Engineer: The target is a DUF192 domain-containing protein from Methylophilus: MKVMILHSQRTIVSTLNVAEGYFSRLRGLMFRKALNSGEGLLIKPCKQIHTHFMRFPIDAIFMDHKNVVIHIEHGLRPWKITPFYKQALSVLEVNQGCAVDINLGDTLEIVK

The starting nanobody, numbered sequentially rather than by an antibody scheme, is: QVQLVESGGGLVQAGGSLRLSCAASGRIGQILEMGWFRQAPGKERDIVAAIAAGARRTYYADSVKGRFTISRDNAKNTVYLQMNSLKPEDTAVYYCNALQILPGDGRLRDSWGQGTQVTVSS

Modelled complex:
């Protein structure tokens, strides 16, 4: 699965993993050494994340139920906790810098 | 609504040892992780060591690896930091931290102790 910016048709994730189970959502990217190039993790449902036990910074993209971007944490470092975003339904986690071309109000599209 | 009480800080000569304790009380719901951060004068608060609940995984900052040991007594909701081979650069206020998921809406909460001073003299 891939993630693309709807308006520009640019691919931001070429290899998407999805965390929907209770434990996979809590674990997220904990203990991993890195995300591979083009890799992303979609956590759903999710309104708040932490980076405890993470080994690298990320960009975290918070989206509503229509995959509209409502908040972006750029360069979120390990050992942090984000605000709780009531309107968020999911969070896309990508390598730091991968969200640079994404703006609030953009729609992200998940495609096969 | 978790309260964290640290103890065990103090003044010690280089090469010495101290053992910090942190007891968690109050609404201790699901604690996901407990750990220790430290803040030296003029610096930001940095991670020292942490222990994840269910997985029993530990983390140590490179500067303390091999010298410090974190452990947890789950029955008492208490974590310990055994600090051996202390160096002057370990001088800081040490803060206990707990990350928990709150009942109900699943919000995350970072809870912090008041801090305990550790001073290592040369």
């Amino acid at each position: 699965m891939k993630v693309m910016i709807l308006h520009s048709q640019r691919t931001i994730v070429s290899t998407l993993n999805v965390a929907e189970g209770y434990f996979s959502r809590l674990r997220g990217l904990m203990f991993r050494k890195a995300l591979n190039s083009g890799e992303g993790l979609l956590i759903k449902p999710c309104k708040q994340i932490h980076t405890h036990f993470m080994r690298f910074p990320i960009d975290a993209i918070f989206m509503d139920h229509k995959n509209v971007v409502i908040h972006i944490e750029h360069g979120l470092r390990p050992w942090k906790i984000t605000p709780f975003y009531k309107q968020a339904l999911s969070v896309l986690e990508v390598n730091q810098g991968c969200a640079v071309d994404i703006n609030l109000g953009d729609t992200l599209e998940i495609v096969k | 609504q978790v309260q964290l009480v640290e103890s065990g800080g103090g003044l010690v000569q280089a090469g010495g040892s101290l053992r910090l304790s942190c007891a968690a009380s109050g609404r201790i719901g699901q604690i996901l992780e407990m750990g220790w951060f430290r803040q030296a004068p003029g610096k930001e608060r940095d991670i020292v060591a942490a222990i994840a609940a269910g997985a029993r995984r530990t983390y140590y900052a490179d500067s303390v690896k091999g010298r410090f040991t974190i452990s947890r007594d789950n029955a008492k909701n208490t974590v310990y930091l055994q600090m051996n081979s202390l160096k002057p650069e370990d001088t800081a206020v040490y803060y206990c931290n707990a990350l928990q998921i709150l009942p109900g809406d699943g919000r995350l909460r970072d809870s912090w102790g008041q801090g305990t001073q550790v001073t290592v003299s040369s």

Analyst: All structures and binding outcomes here are computed, and none has been checked by experiment.

Engineer: The first trial pairs A50P with I101R. The binder's Ala50, in CDR2, packs against the target's Phe53 and Trp79, while Ile101, in CDR3, grazes target Leu26. Can you tell me whether these mutations damage the interface?

Analyst: Yes, predicted binding suffers badly, so the starting sequence remains the working design. No reliable bound arrangement emerges, leaving no new contacts to inspect. Proline may distort the strand, or arginine may sit poorly beside a hydrophobic residue.

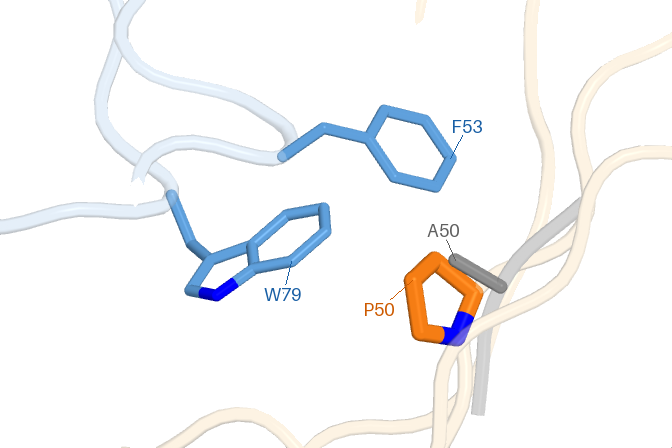
A50P beside target Phe53 and Trp79, with the old side chain gray, the new one orange and target residues blue. Dashes in these pictures mark polar contacts in a single prediction; the text counts only contacts that most of the models share.

Engineer: How would R109E change the interaction? Arg109, in CDR3, only brushes target Ile81.

Analyst: It is predicted to strengthen it, and joins the working design. Glu109 still hardly reaches Ile81, but the neighboring Asp110 gains a hydrogen bond to target His52. The charge reversal may act indirectly, by changing how the loop settles.

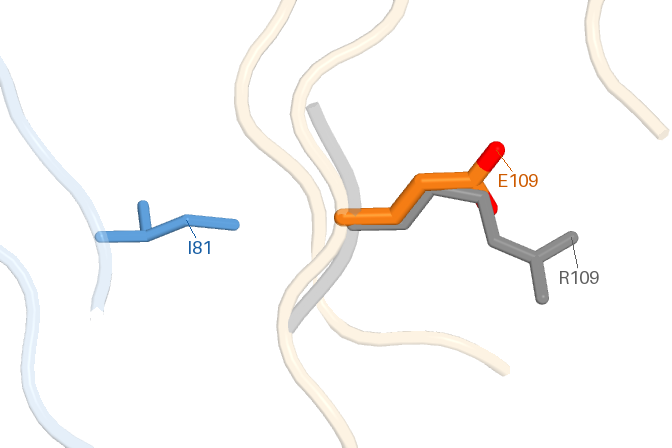
R109E near target Ile81.

Engineer: In CDR2, Ala52 rests on target Phe53, and Arg57 lies against target Phe31, near the like-charged Arg27. Could A52L with R57I weaken the interaction?

Analyst: Unlikely; predicted binding stays similar, and neither is kept. Leu52 reaches target Met30 and Phe31 as well as Phe53, and Ile57 keeps the Phe31 contact without the charge. Asp110 loses its hydrogen bond to His52, so gains and losses may cancel.

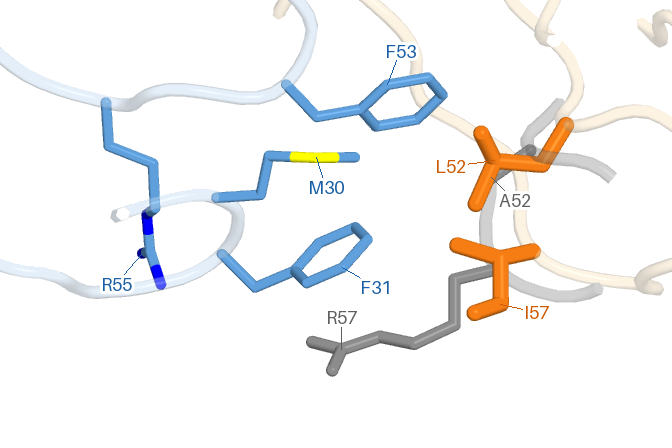
A52L and R57I with target Met30, Phe31, Phe53 and Arg55.

Engineer: Next come G29Y and L108F. Gly29, in CDR1, has no lasting target contact. Leu108, in CDR3, packs on target Gln48, Ile49 and His50, with a backbone hydrogen bond to Gln48. Do they damage the interface?

Analyst: No, they likely benefit binding, and both are carried forward. Phe108 keeps those contacts and adds target Leu26 and Ile81, while Tyr29 makes no steady contact. Binder Asp105 now meets target Phe84, although the Ile101 contact with Leu26 and the Asp110 bond to His52 disappear. The larger ring may fill the site better, but either mutation could be responsible.

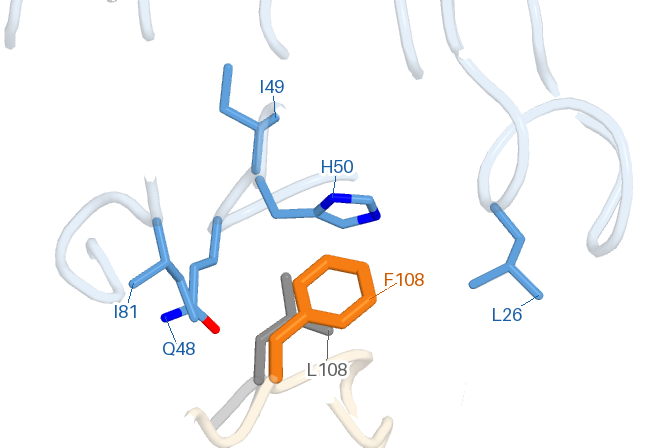
L108F among target Leu26, Gln48, Ile49, His50 and Ile81.

Engineer: What would E33V and G104R do? Glu33, in CDR1, hydrogen-bonds to target His52 and packs on Phe53. Gly104, in CDR3, makes no consistent contact.

Analyst: They likely wouldn't change binding, and the working design stands. Val33 packs against both His52 and Phe53, while Arg104 finds no steady partner. Nonpolar contact seems able to stand in for the hydrogen bond.

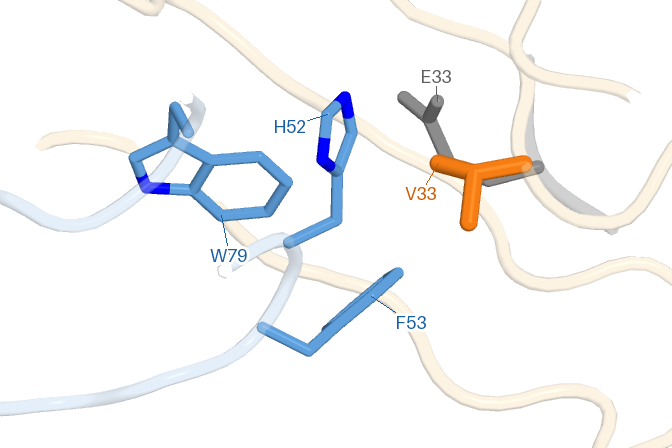
E33V with target His52, Phe53 and Trp79.

Engineer: Could A50L with R57F weaken the interaction? Ala50 sits against target Phe53 and Trp79, and Arg57 against Phe31, close to Arg27.

Analyst: Yes, it likely weakens it greatly, and both are dropped. Leu50 and Phe57 touch the same aromatic residues, and binder Glu33 adds packing on His52, so the contacts don't explain the loss. Crowding by the larger residue at 50 is one possibility.

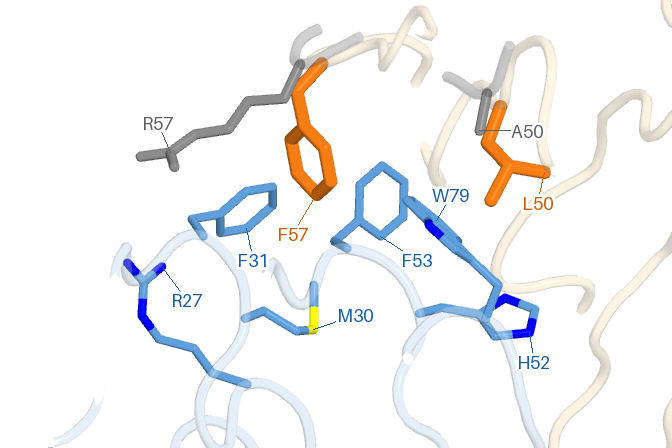
A50L and R57F with target Arg27, Met30, Phe31, His52, Phe53 and Trp79.

Engineer: Gln30, in CDR1, hydrogen-bonds to target Tyr22, and Asn97, in CDR3, just reaches target His52. Can you tell whether Q30V with N97S harms the interface?

Analyst: Yes, binding likely suffers, so neither stays. Val30 and Ser97 both lose steady contact with the target, though binder Glu33 again packs on His52. Valine's side chain cannot hydrogen-bond to Tyr22, a plausible cost, but the shorter serine may contribute.

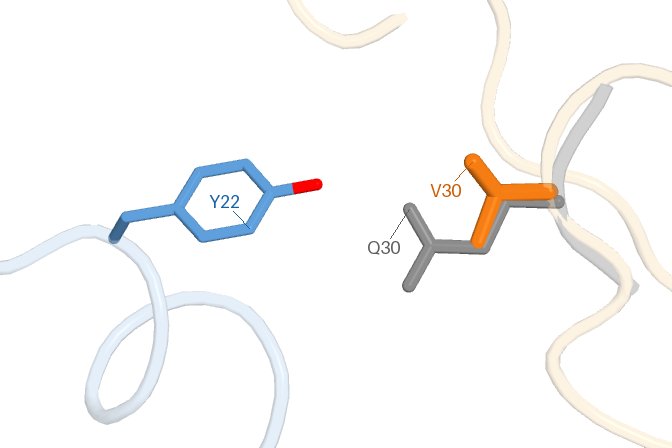
Q30V near target Tyr22.

Engineer: How would R107Y, F108G and D110S, all in CDR3, change things? Arg107 packs on target Phe84, and Asp110 on Ile81. Phe108 spans Leu26, Gln48, Ile49, His50 and Ile81, and bonds to Gln48 through its backbone.

Analyst: They are expected to weaken binding and are set aside. Gly108 retains only the backbone bond, and Tyr107 takes over much of the vacated site. Ser110 scarcely touches Ile81, and binder residues 105 and 107 both leave Phe84. Binder Leu99 and Ile101 pick up Ile81 and Leu26, respectively, but the rearranged loop apparently doesn't fully compensate.

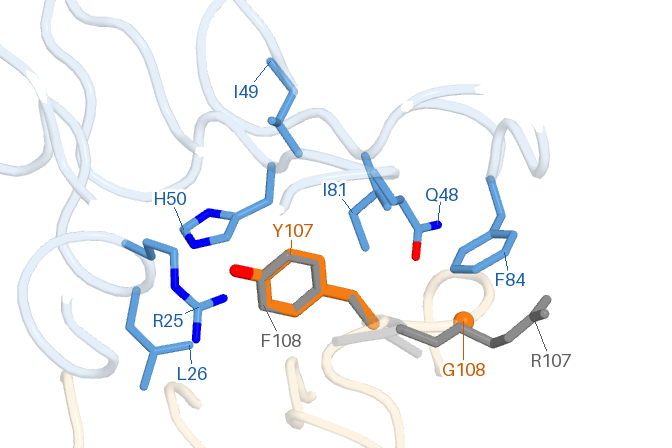
R107Y and F108G with target Arg25, Leu26, Gln48, Ile49, His50, Ile81 and Phe84.

Engineer: Could E33V, A52L and A53I together weaken the interaction? Glu33 bonds to target His52, and both it and Ala52 touch target Phe53. The binder's Ala53, in CDR2, has no stable contact.

Analyst: Unlikely; they should strengthen it, by prediction, and all three enter the working design. Val33 packs on His52 and Phe53, Leu52 bridges Phe31 and Phe53, and Ile53 makes no steady contact. Nonpolar side chains plausibly suit this aromatic patch. Still, E33V and A52L each appeared earlier in pairs that changed little, so the gain may need the combination or an indirect effect of Ile53.

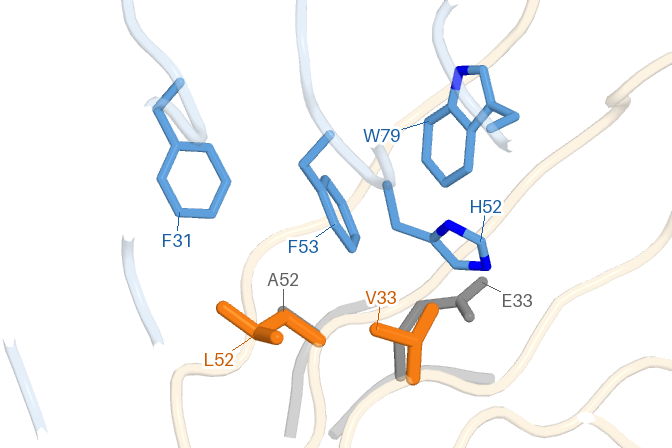
E33V and A52L against target Phe31, His52, Phe53 and Trp79.

Engineer: Do R57T and D105T damage the interface? Arg57 still lies on target Phe31 near Arg27, and Asp105, in CDR3, rests on target Phe84.

Analyst: No, binding likely holds, though neither is adopted. Thr57 keeps the Phe31 contact, Thr105 only skims Phe84, and binder Leu52 gains Met30. Removing the positive charge near Arg27 again brings no net benefit, suggesting that any repulsion is mild.

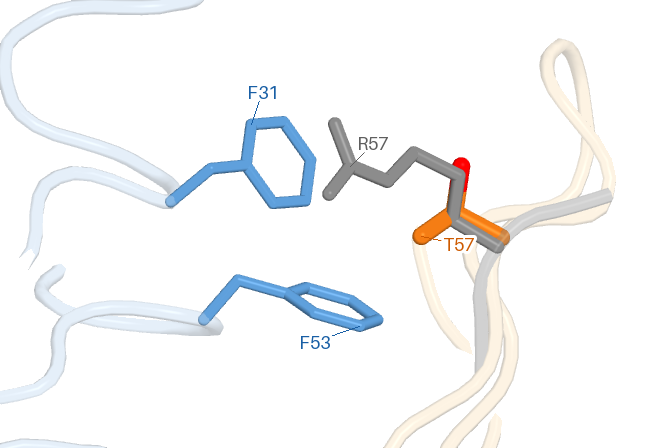
R57T beside target Phe31 and Phe53.

Engineer: Val33 packs on target His52 and Phe53. In CDR3, Leu99 packs on target His50 and His52, and Gly106 brushes Gln48. How would V33Y, L99Q and G106Y affect binding?

Analyst: They would likely weaken it, and the working design is unchanged. Tyr33 and Gln99 both hydrogen-bond to His52, and Tyr106 meets target Arg25. However, position 99 stops packing on His52, and binder Phe108 loses Ile49. The new polar bonds may not repay the disturbed packing.

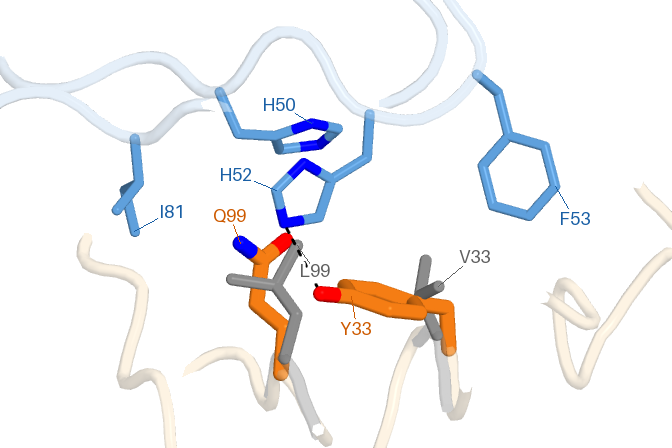
L99Q and V33Y with target His50, His52, Phe53 and Ile81.

Engineer: Could V33W, A50V and R107M weaken the interaction? Val33 touches target His52 and Phe53, Ala50 now touches just Trp79, and Arg107 lies on Phe84.

Analyst: Yes, the predicted loss is large, and none is kept. Trp33 packs on His50 and His52, Val50 on Phe53 and Trp79, and Met107 on Phe84. Binder Leu99 shifts from both histidines to Ile81, which Phe108 loses. The tryptophan may displace Leu99, although added bulk at 50 is also suspect.

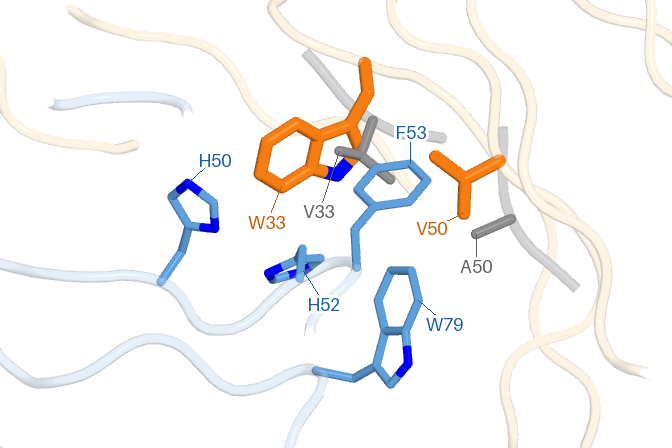
V33W and A50V with target His50, His52, Phe53 and Trp79.

Engineer: Would you be able to tell me whether A50L with L52Y damages the interface? Ala50 contacts target Trp79, and Leu52 contacts Phe31 and Phe53.

Analyst: Yes, binding likely suffers, so both are discarded. Leu50 adds Phe53, Tyr52 adds Met30 and binder Leu99 reaches Ile81, but Phe108 loses Leu26 and Ile81. Extra bulk in CDR2 may shift the binder enough to loosen CDR3.

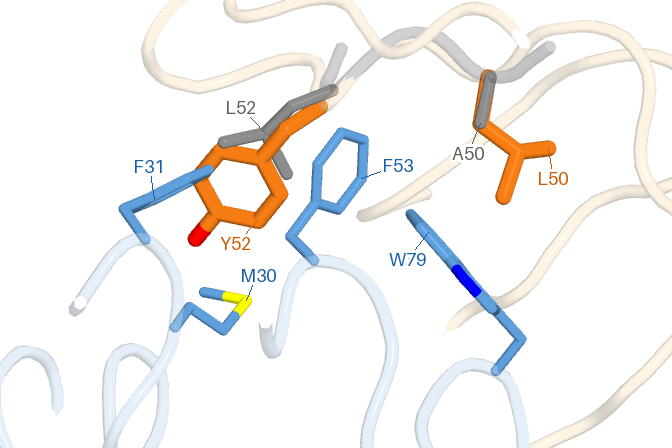
L52Y and A50L with target Met30, Phe31, Phe53 and Trp79.

Engineer: How would R57I, Y59D and L99G change the interaction? Arg57 packs on target Phe31, Tyr59 of CDR2 on Phe53 and Trp79, and Leu99 on His50 and His52.

Analyst: They are predicted to weaken it sharply and are not retained. Ile57 keeps Phe31. Asp59 keeps Phe53 and forms a salt bridge with target Arg55, but loses Trp79, and Gly99 has no steady contact. Binder Phe108 gains His52 but stops packing on Leu26 and Gln48, and Gln30 loses its bond to Tyr22. A salt bridge probably cannot replace so much packing.

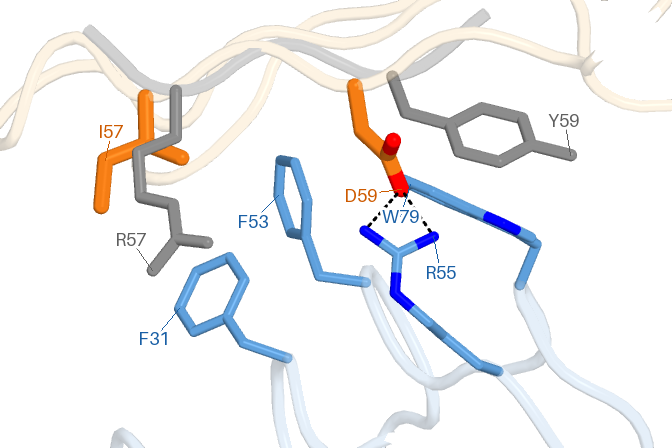
Y59D and R57I with target Phe31, Phe53, Arg55 and Trp79.

Engineer: Could N97D, D105E and F108L weaken binding? Asn97 grazes target His52, Asp105 touches Phe84, and Phe108 occupies its site between Leu26 and Ile81.

Analyst: Unlikely; predicted binding stays similar, and the working design stays too. Asp97 still grazes His52, and Glu105 touches target Lys47 as well as Phe84. Leu108 keeps all of phenylalanine's contacts except Leu26, so a ring there seems optional.

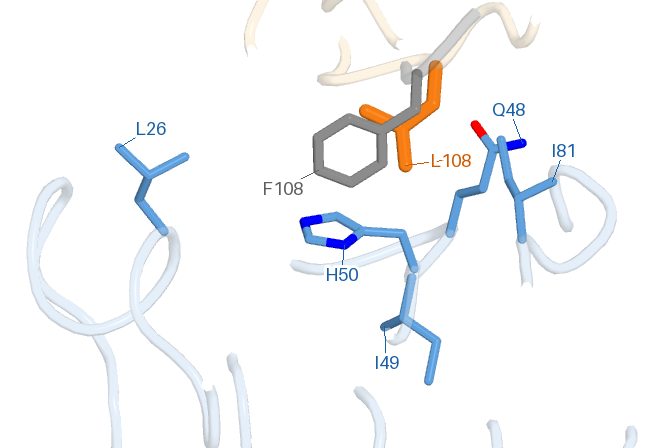
F108L among target Leu26, Gln48, Ile49, His50 and Ile81.

Engineer: Do I51L and L52Y damage the interface? Ile51, in CDR2, skims target Phe53, and Leu52 packs on Phe31 and Phe53.

Analyst: No, binding likely holds, and neither is carried forward. Leu51 remains marginal, while Tyr52 adds Met30. Tyrosine is tolerated here, which points to A50L as the likelier cause of the loss when it accompanied L52Y.

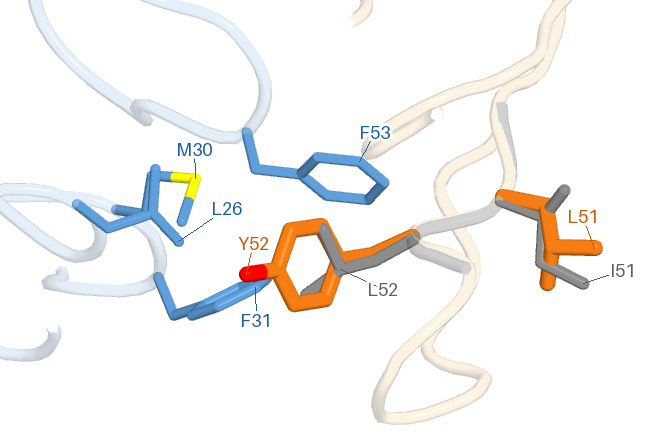
L52Y and I51L with target Leu26, Met30, Phe31 and Phe53.

Engineer: Which design comes out best?

Analyst: The one carrying G29Y, E33V, A52L, A53I, L108F and R109E, which has a confidently modelled interface and far better predicted binding than the start: QVQLVESGGGLVQAGGSLRLSCAASGRIYQILVMGWFRQAPGKERDIVAAILIGARRTYYADSVKGRFTISRDNAKNTVYLQMNSLKPEDTAVYYCNALQILPGDGRFEDSWGQGTQVTVSS

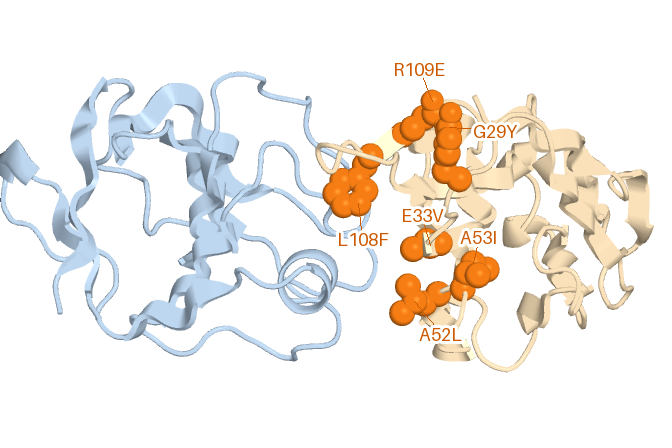
The final complex, with the target pale blue, the binder pale orange and side chains that differ from the start as orange spheres.

Engineer: What does this target want from a binder?

Analyst: The predictions favor fitted, largely nonpolar packing, though most mutations came in groups, so individual preferences are inferences. Against the target's Phe31, His52, Phe53 and Trp79, they favor a compact valine at binder position 33, alanine at 50, leucine or tyrosine at 52, and tyrosine at 59. Framework Phe37 and Ile47 also cover Trp79, and Leu32 meets Leu26, though these were never varied.

In CDR3, they favor Leu99 against target His50 and His52, and phenylalanine or leucine at 108, packed between Gln48 and Ile81 with its backbone bonded to Gln48. Glutamate beats arginine at 109, and Gln30 seems worth keeping for its bond to target Tyr22. Positions 57 and 105 tolerate some variation.

The changes to avoid are those that accompanied predicted losses: anything larger than alanine at 50, aromatic bulk at 33, glycine at 99 or 108, and trading the packing at 59 or 99 for polar bonds.